Scientist: The target is N-alpha-acetyltransferase 40 from an uncultured bacterium: MDLITVRNSTESDYQYCYRITKINMFSYFTKYWWGWKSGCFRWDFVPEETYIILKNNRRIGFYTLIEKPDFFYINNIQITPPMIGKWIGSYIMKIIEKVAFESKIDSIRLEVFKENPAKKLYDRFNYETIEDKWKSVIMEKKII

The starting nanobody, numbered sequentially, is: EVQLVESGGGLVQAGGSLRLSCVASGITSSSDLMAWYRQPPGNERDWVATILDSRTLYADSVKGRFTVSRDNAKNTLYLQMNSLEPEDTATYYCWDFDNDIWGQGTLVTVSS

The two are predicted to dock like this:
């Protein structure tokens, strides 16, 4: 039996989301995000758009999903370091794609740093680059 | 209120060494993620090195020559700069991630 569940976040999840984002992304933040402001993450944290991923009732990650008229945008997706590389990323992508299909959303978009190993996950899920930015790309998958 | 003060800059001959210090002051200790940046004359601020706890990262241009370290008891971040080149001439800044604050900078001039 699969024990992975998803719930909406609350304000009590903020520090968890902030900490694992900081741990997972620090190299990109310091290399490419000049003058990172921790207040910007606080401002960007919207509990209604953020979903906590639980395994056996313990938080193992989260994602933030923003609905636009024609697509879902994955604003952030993070898995706690002990769980990275254990097919959890693939499982989360399947959840998001199912929600998009059921909501009749045409596509899913995201931005990923070119050197981030997560890009290989998106490639395997048939996401395609639609915009090449300096150190990152915008990728899209049509759900139809 | 957290403030960062850099020191240790100056004029040095090519091939020389300098050690920069960044002292954090305030009620709380500095964050576990800090970095060094530099701004060459007339140019944009460039990333130099990052430390998160005990993990370190370096820009390719300084790998093997510069070492970032910290002394948490003294709330001090260090940058040891060896084999300095004229291209290392810049104002060096430290940066505290959680507080998003910068020091005032310390000038390093490397003469040939």
């Amino acid at each position: 039996m699969d024990l992975i569940t998803v719930r909406n976040s609350t304000e009590s999840d903020y520090q968890y989301c902030y900490r694992i984002t900081k741990i997972n992304m620090f190299s990109y933040f310091t290399k490419y995000w000049w003058g990172w402001k921790s207040g910007c993450f606080r401002w960007d944290f919207v509990p209604e758009e953020t979903y906590i991923i639980l395994k056996n009732n313990r938080r193992i990650g989260f994602y933030t999903l923003i609905e636009k008229p024609d697509f879902f945008y994955i604003n952030n997706i993070q898995i706690t370091p002990p769980m990275i590389g254990k097919w959890i990323g693939s499982y989360i992508m399947k959840i998001i794609e199912k929600v998009a299909f059921e909501s009749k959303i045409d596509s899913i978009r995201l931005e990923v740093f070119k050197e981030n190993p997560a890009k290989k996950l998106y490639d395997r899920f048939n996401y395609e680059t639609i915009e090449d930015k300096w150190k990152s790309v915008i990728m899209e998958k049509k759900i139809i | 209120e957290v403030q960062l003060v850099e020191s240790g800059g100056g004029l040095v001959q090519a091939g020389g060494s300098l050690r920069l210090s960044c002292v954090a002051s305030g009620i709380t200790s500095s964050s576990d993620l800090m970095a060094w940046y530099r701004q060459p004359p007339g140019n944009e601020r460039d990333w130099v090195a990052t430390i998160l706890d005990s993990r370190t990262l370096y820009a390719d241009s300084v790998k093997g020559r510069f070492t970032v370290s910290r002394d948490n008891a003294k709330n001090t971040l260090y940058l040891q700069m060896n084999s300095l080149e004229p291209e290392d001439t810049a104002t060096y800044y430290c940066w505290d991630f959680d507080n998003d604050i910068w020091g005032q900078g310390t000038l390093v001039t490397v003469s040939s």

Colleague: All the structures and binding effects here are computed, not measured.

Scientist: Would swapping the binder's D to P at position 32 and R to Y at position 55 outcompete the starting design?

Colleague: No, it is predicted to lose badly. D32, in CDR1, forms salt bridges with the target's R19 and K22, while R55, in CDR2, only grazes F26. The variant has no reliable pose. Proline removes the charge and constrains the backbone, either of which could matter.

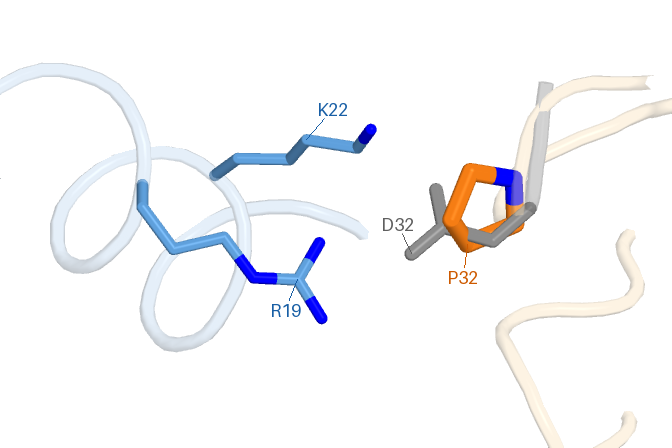
D to P at position 32, overlaid on the starting pose near R19 and K22, with the old side chain gray, the new orange and target residues blue. Throughout, dashed lines are the polar contacts of just the one model drawn; the description keeps to bonds found in a majority of the models.

Scientist: Would D to T at position 32 and D to N at position 53 strengthen the grip?

Colleague: No, the predicted grip is far weaker, with no dependable pose. D53, in CDR2, only brushes the target's R19, but together the swaps remove two negative charges near a positive patch. The starting design remains the parent, the best so far.

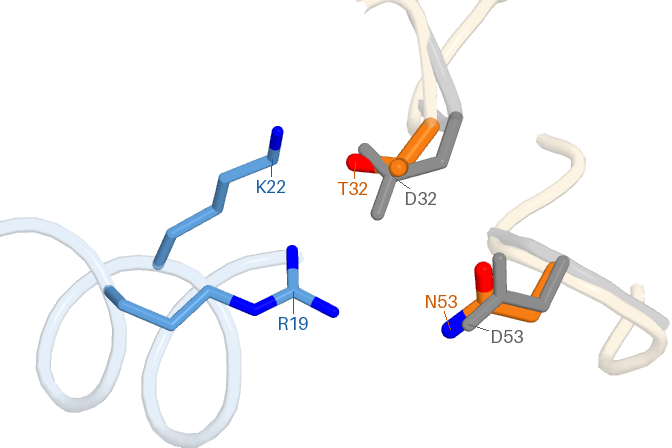
The swaps at 32 and 53, overlaid on the parent's pose near R19 and K22.

Scientist: Characterise the outcome of L to F at position 33 and F to D at position 97.

Colleague: Severely impaired binding is predicted, and the pose is uncertain. The binder's L33 rests against the target's K22 and F26, while F97, in CDR3, nestles among Y18, K22, F29 and W36. Aspartate probably suits those aromatic surroundings poorly, though the bulkier residue at 33 may contribute.

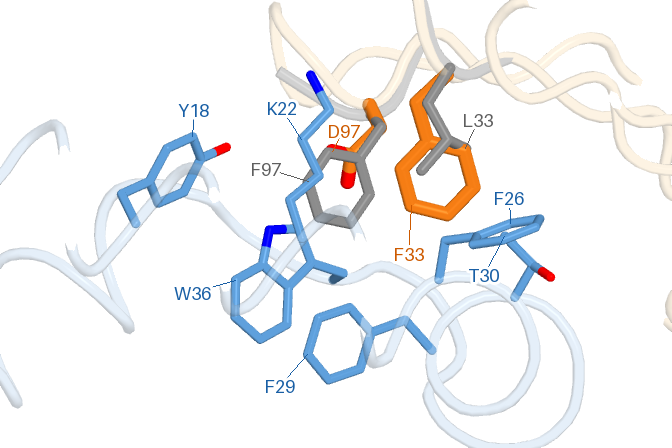
The swaps at 33 and 97, overlaid on the parent's pose near Y18, K22, F26, F29 and W36.

Scientist: How does binding shift, if at all, with D to N at position 32 and L to Y at position 33?

Colleague: It shifts sharply downward in the prediction, leaving no trustworthy pose. Asparagine keeps aspartate's shape but cannot form its salt bridges, and tyrosine may crowd the target's K22 and F26.

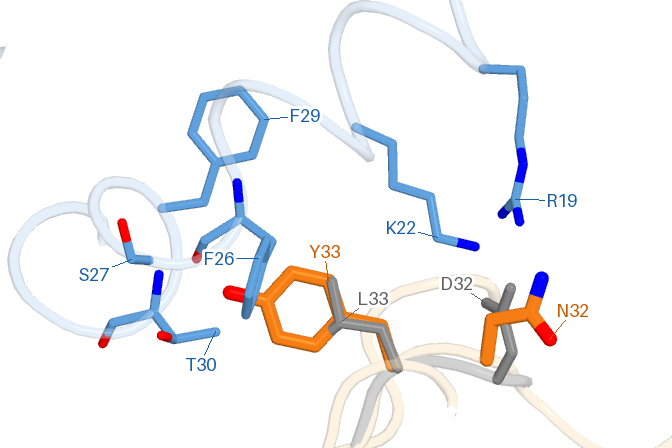
The swaps at 32 and 33, overlaid on the parent's pose near R19, K22 and F26.

Scientist: Assess whether L to I at position 52 and S to G at position 54 damage binding.

Colleague: They do; predicted binding suffers greatly, with no settled pose. L52 leans on the target's F26, and S54 has no lasting contact. Isoleucine branches closer to the backbone and glycine may loosen CDR2, but the contacts don't explain so large a drop.

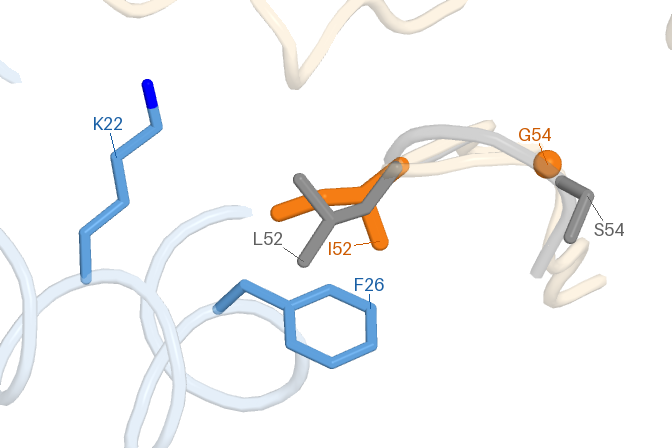
The swaps at 52 and 54, overlaid on the parent's pose near K22 and F26.

Scientist: Are R to Y at position 55 and L to H at position 57 likely to be harmful?

Colleague: Yes, they are predicted to be very harmful. L57, in CDR2, lies against the target's S27, and R55 skims F26. The new rings may fit poorly along that helix, but without a credible pose the cause stays open.

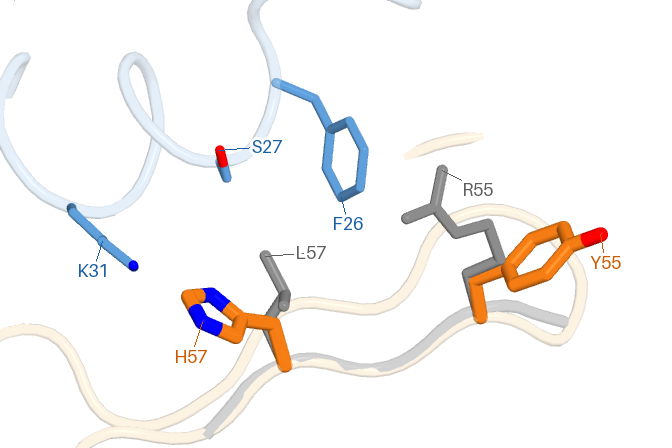
The swaps at 55 and 57, overlaid on the parent's pose near F26, S27 and K31.

Scientist: Would L to E at position 57 and F to W at position 97 outcompete the parent?

Colleague: Yes, that variant is predicted to win. Where leucine only touched the target's S27, E57 hydrogen-bonds to it, rests on F26 and forms a salt bridge with K31. W97 keeps phenylalanine's partners, reaches K37 and S38, and makes a backbone hydrogen bond to S38. The binder's A35 also settles against T30. A larger ring and a well-placed charge could both help, and both carry forward into the new parent.

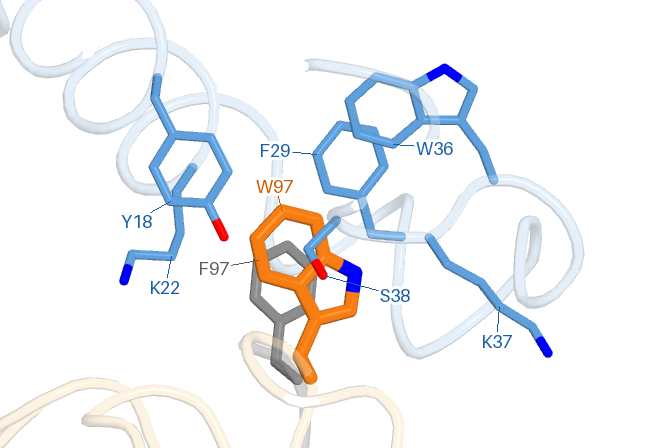
F to W at position 97, with Y18, K22, F29, W36, K37 and S38.

Scientist: Would L to V at position 33 and D to H at position 98 tighten the grip?

Colleague: No, the modelled grip weakens greatly, and no clear pose emerges. D98, in CDR3, hydrogen-bonds to the target's Y18, pairs with K22 and makes a backbone hydrogen bond to S38. Histidine lacks its negative charge, and valine may be too short to reach F26.

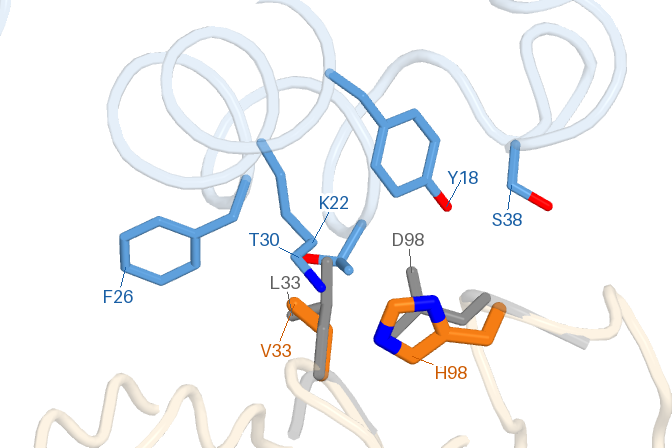
The swaps at 33 and 98, overlaid on the parent's pose near Y18, K22, F26 and S38.

Scientist: Characterise T to S at position 50 with D to G at position 100.

Colleague: Predicted binding is much impaired. S50, in CDR2, keeps threonine's packing on the target's F26 and T30 and its hydrogen bond to T30. G100, in CDR3, loses aspartate's salt bridge and hardly reaches K37. The binder's W95 gains contact with G35, while A35 leaves T30. The lost charge pair is a plausible cause, though the missing methyl at 50 may count too.

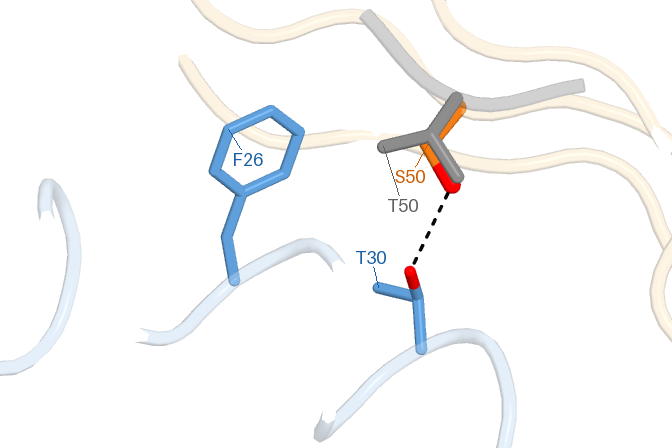
T to S at position 50, with F26 and T30.

Scientist: Which way does binding move with T to Q at position 50 and D to Q at position 100?

Colleague: Steeply downward, by prediction, with no reliable pose. Glutamine may be too long for threonine's spot against the target's F26 and T30, and at 100 it offers K37 no opposite charge.

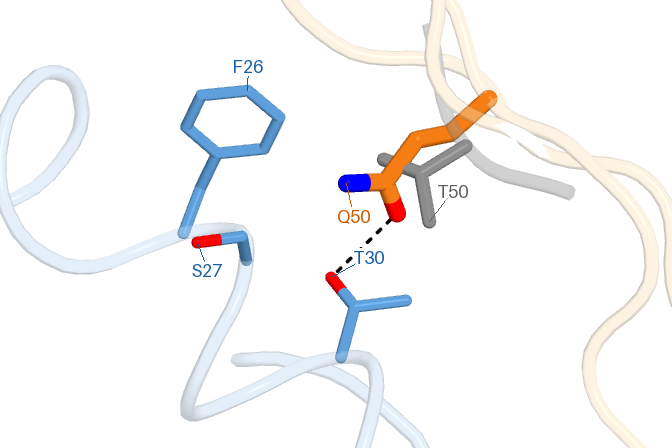
T to Q at position 50, with F26, S27 and T30.

Scientist: Assess whether W to T at position 97 and D to I at position 98 hurt binding.

Colleague: They do; computed binding suffers badly, and the pose is unresolved. Threonine presumably cannot fill tryptophan's space beside the target's Y18 and F29, and isoleucine's side chain can neither hydrogen-bond to Y18 nor pair with K22.

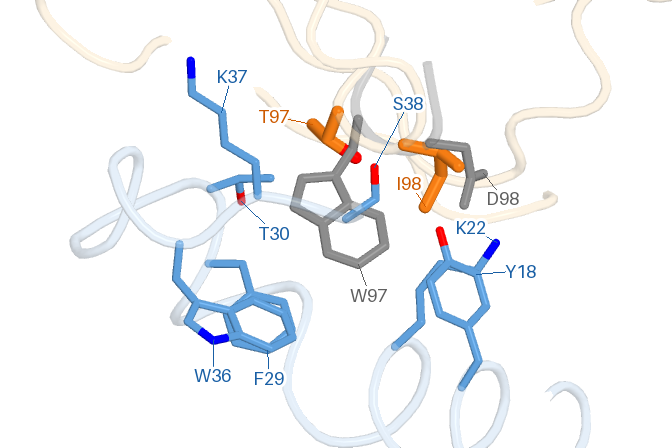
The swaps at 97 and 98, overlaid on the parent's pose near Y18, K22, F29 and S38.

Scientist: Are L to F at position 33 and A to L at position 35 likely to do harm?

Colleague: Yes, severe harm is predicted, without a dependable pose. In the parent, these CDR1 residues lie against the target's helix, L33 on K22 and F26, and A35 on T30. Enlarging both may hold the surfaces apart.

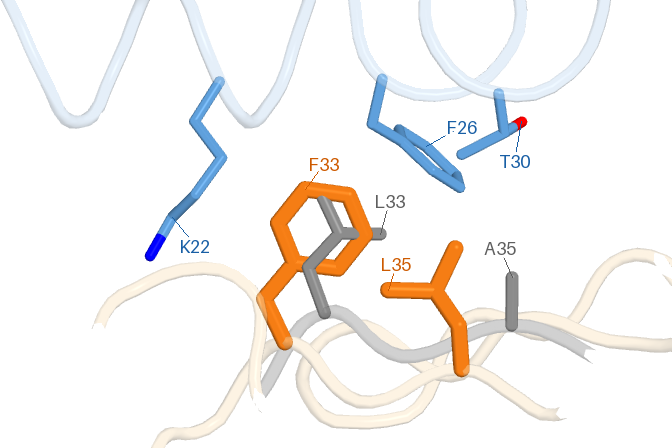
The swaps at 33 and 35, with K22, F26 and T30.

Scientist: Would E to D at position 57 and D to M at position 98 beat the parent?

Colleague: No, the variant is expected to lose heavily, and its placement is uncertain. Aspartate keeps the charge at 57 but has less reach toward the target's F26 and S27. Methionine gives up the polar side chain that engages Y18 and K22.

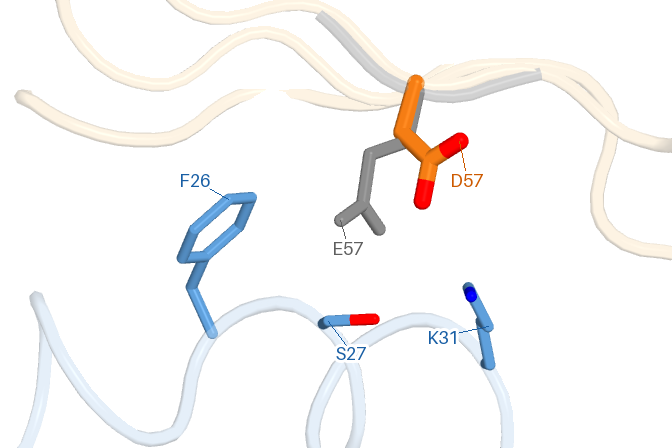
E to D at position 57, overlaid on the parent's pose near F26, S27 and K31.

Scientist: Would D to Y at position 32 and W to T at position 97 strengthen the hold?

Colleague: No, the predicted hold is much weaker, with no convincing pose. The pair removes an acid and a large ring that both meet the target's K22, so either loss could be responsible.

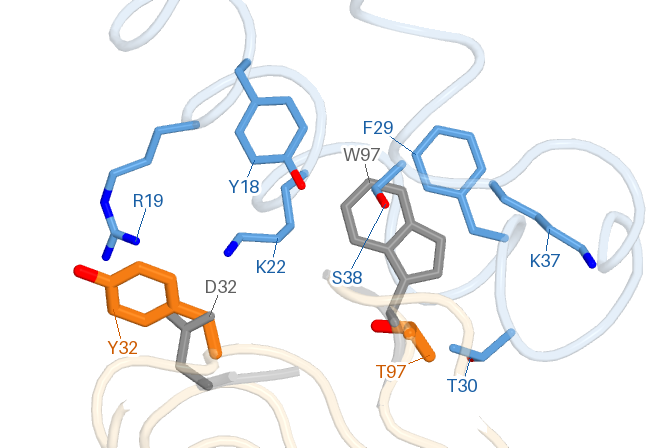
The swaps at 32 and 97, overlaid on the parent's pose near Y18, R19, K22 and F29.

Scientist: Characterise D to N at position 32 with D to S at position 98.

Colleague: Greatly impaired binding is predicted, and no pose is secure. Both replacements are polar, but neither can form the aspartates' salt bridges with the target's K22. That suggests polarity alone is not enough here.

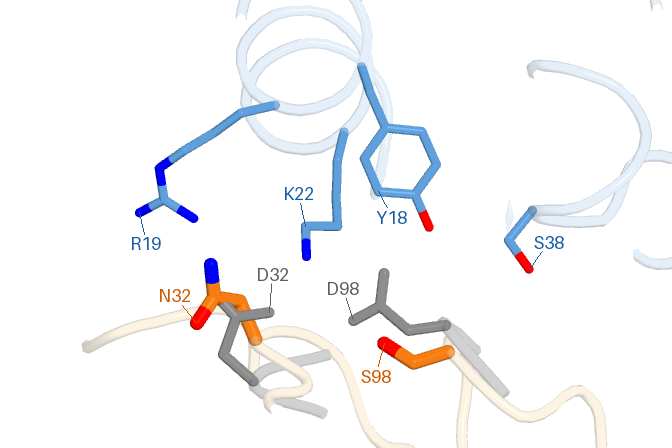
The swaps at 32 and 98, overlaid on the parent's pose near Y18, R19, K22 and S38.

Scientist: How does binding shift with M to Q at position 34 and W to Y at position 95?

Colleague: It shifts upward in the prediction. Position 34, in CDR1, has no steady target contact before or after. W95, in CDR3, grazes the target's T30, W34 and K37, whereas Y95 grazes only K37. The binder's W97 also stops packing on W36, though it hydrogen-bonds to that residue's backbone. These contacts don't explain the gain. Both swaps carry forward into the new parent.

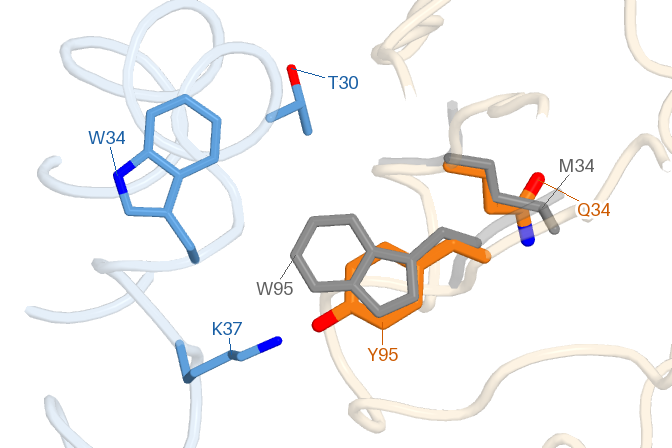
The swaps at 34 and 95, with T30, W34 and K37.

Scientist: Assess whether E to L at position 57 and W to F at position 97 damage binding.

Colleague: They do; predicted binding is plainly worse with these starting residues restored. L57 touches the target's S27 but loses the hydrogen bond and the F26 contact. F97 moves from the Y18, K22 and F29 site to T30, G35 and W36. The binder's L33 and A35 leave T30, its Y37 leaves W33, and its R55 nears the like-charged R19. New contacts from Y95 to G35 and W36 apparently don't compensate.

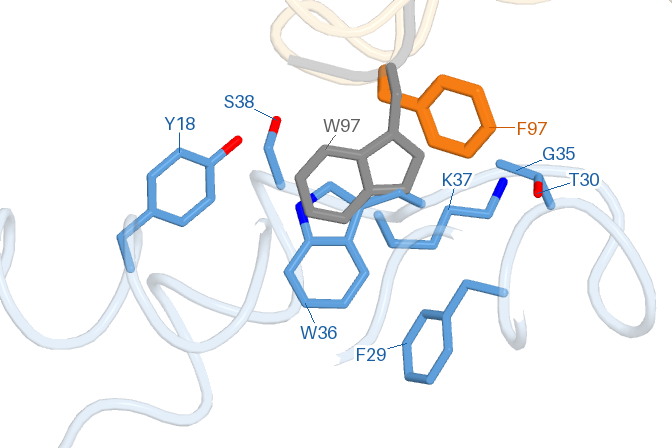
W to F at position 97, with Y18, F29, T30, G35 and W36.

Scientist: Are E to D at position 57 and W to F at position 97 likely to be harmful?

Colleague: Yes, the predicted harm is large. D57 forms a salt bridge with the target's K31, which glutamate no longer makes in this parent, but loses F26 and S27. F97 keeps the backbone hydrogen bond to S38 yet packs only on T30, which L33 and A35 again leave. Only position 57 differs from the previous trial, so with F97, aspartate appears worse than leucine. Reach may matter more there than charge.

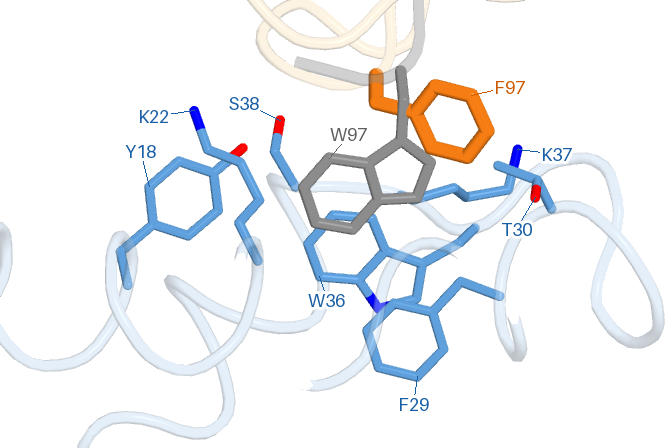
W to F at position 97, with Y18, K22, F29, T30 and S38.

Scientist: Which design is best overall?

Colleague: The one carrying Q34, E57, Y95 and W97: EVQLVESGGGLVQAGGSLRLSCVASGITSSSDLQAWYRQPPGNERDWVATILDSRTEYADSVKGRFTVSRDNAKNTLYLQMNSLEPEDTATYYCYDWDNDIWGQGTLVTVSS

It is predicted to bind far better than the start, with moderate confidence in its interface.

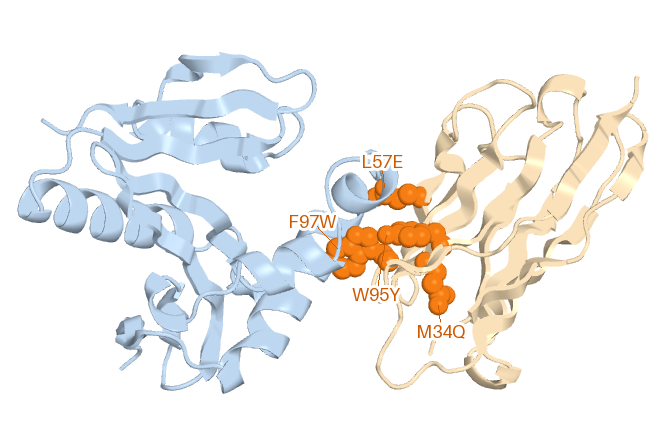
The final complex, with the target pale blue, the binder pale orange and the changed side chains as orange spheres.

Scientist: What does this target want from a binder?

Colleague: The predictions favor acids at binder positions 32 and 98, facing the target's K22, and at 100, facing K37. They favor tryptophan at 97 against Y18, K22 and F29, and glutamate at 57, long enough to reach F26 and S27. Along the helix bearing F26 and T30, they favor a close fit from L33, A35, T50 and L52, backed by the framework's Y37 and W47. Q34 and Y95 are favored together, for unclear reasons.

They argue against neutralising those acids, shrinking 97, shortening 57 or adding bulk at 33, 35 and 50. Every trial pairs two swaps, so each single-position preference remains an inference.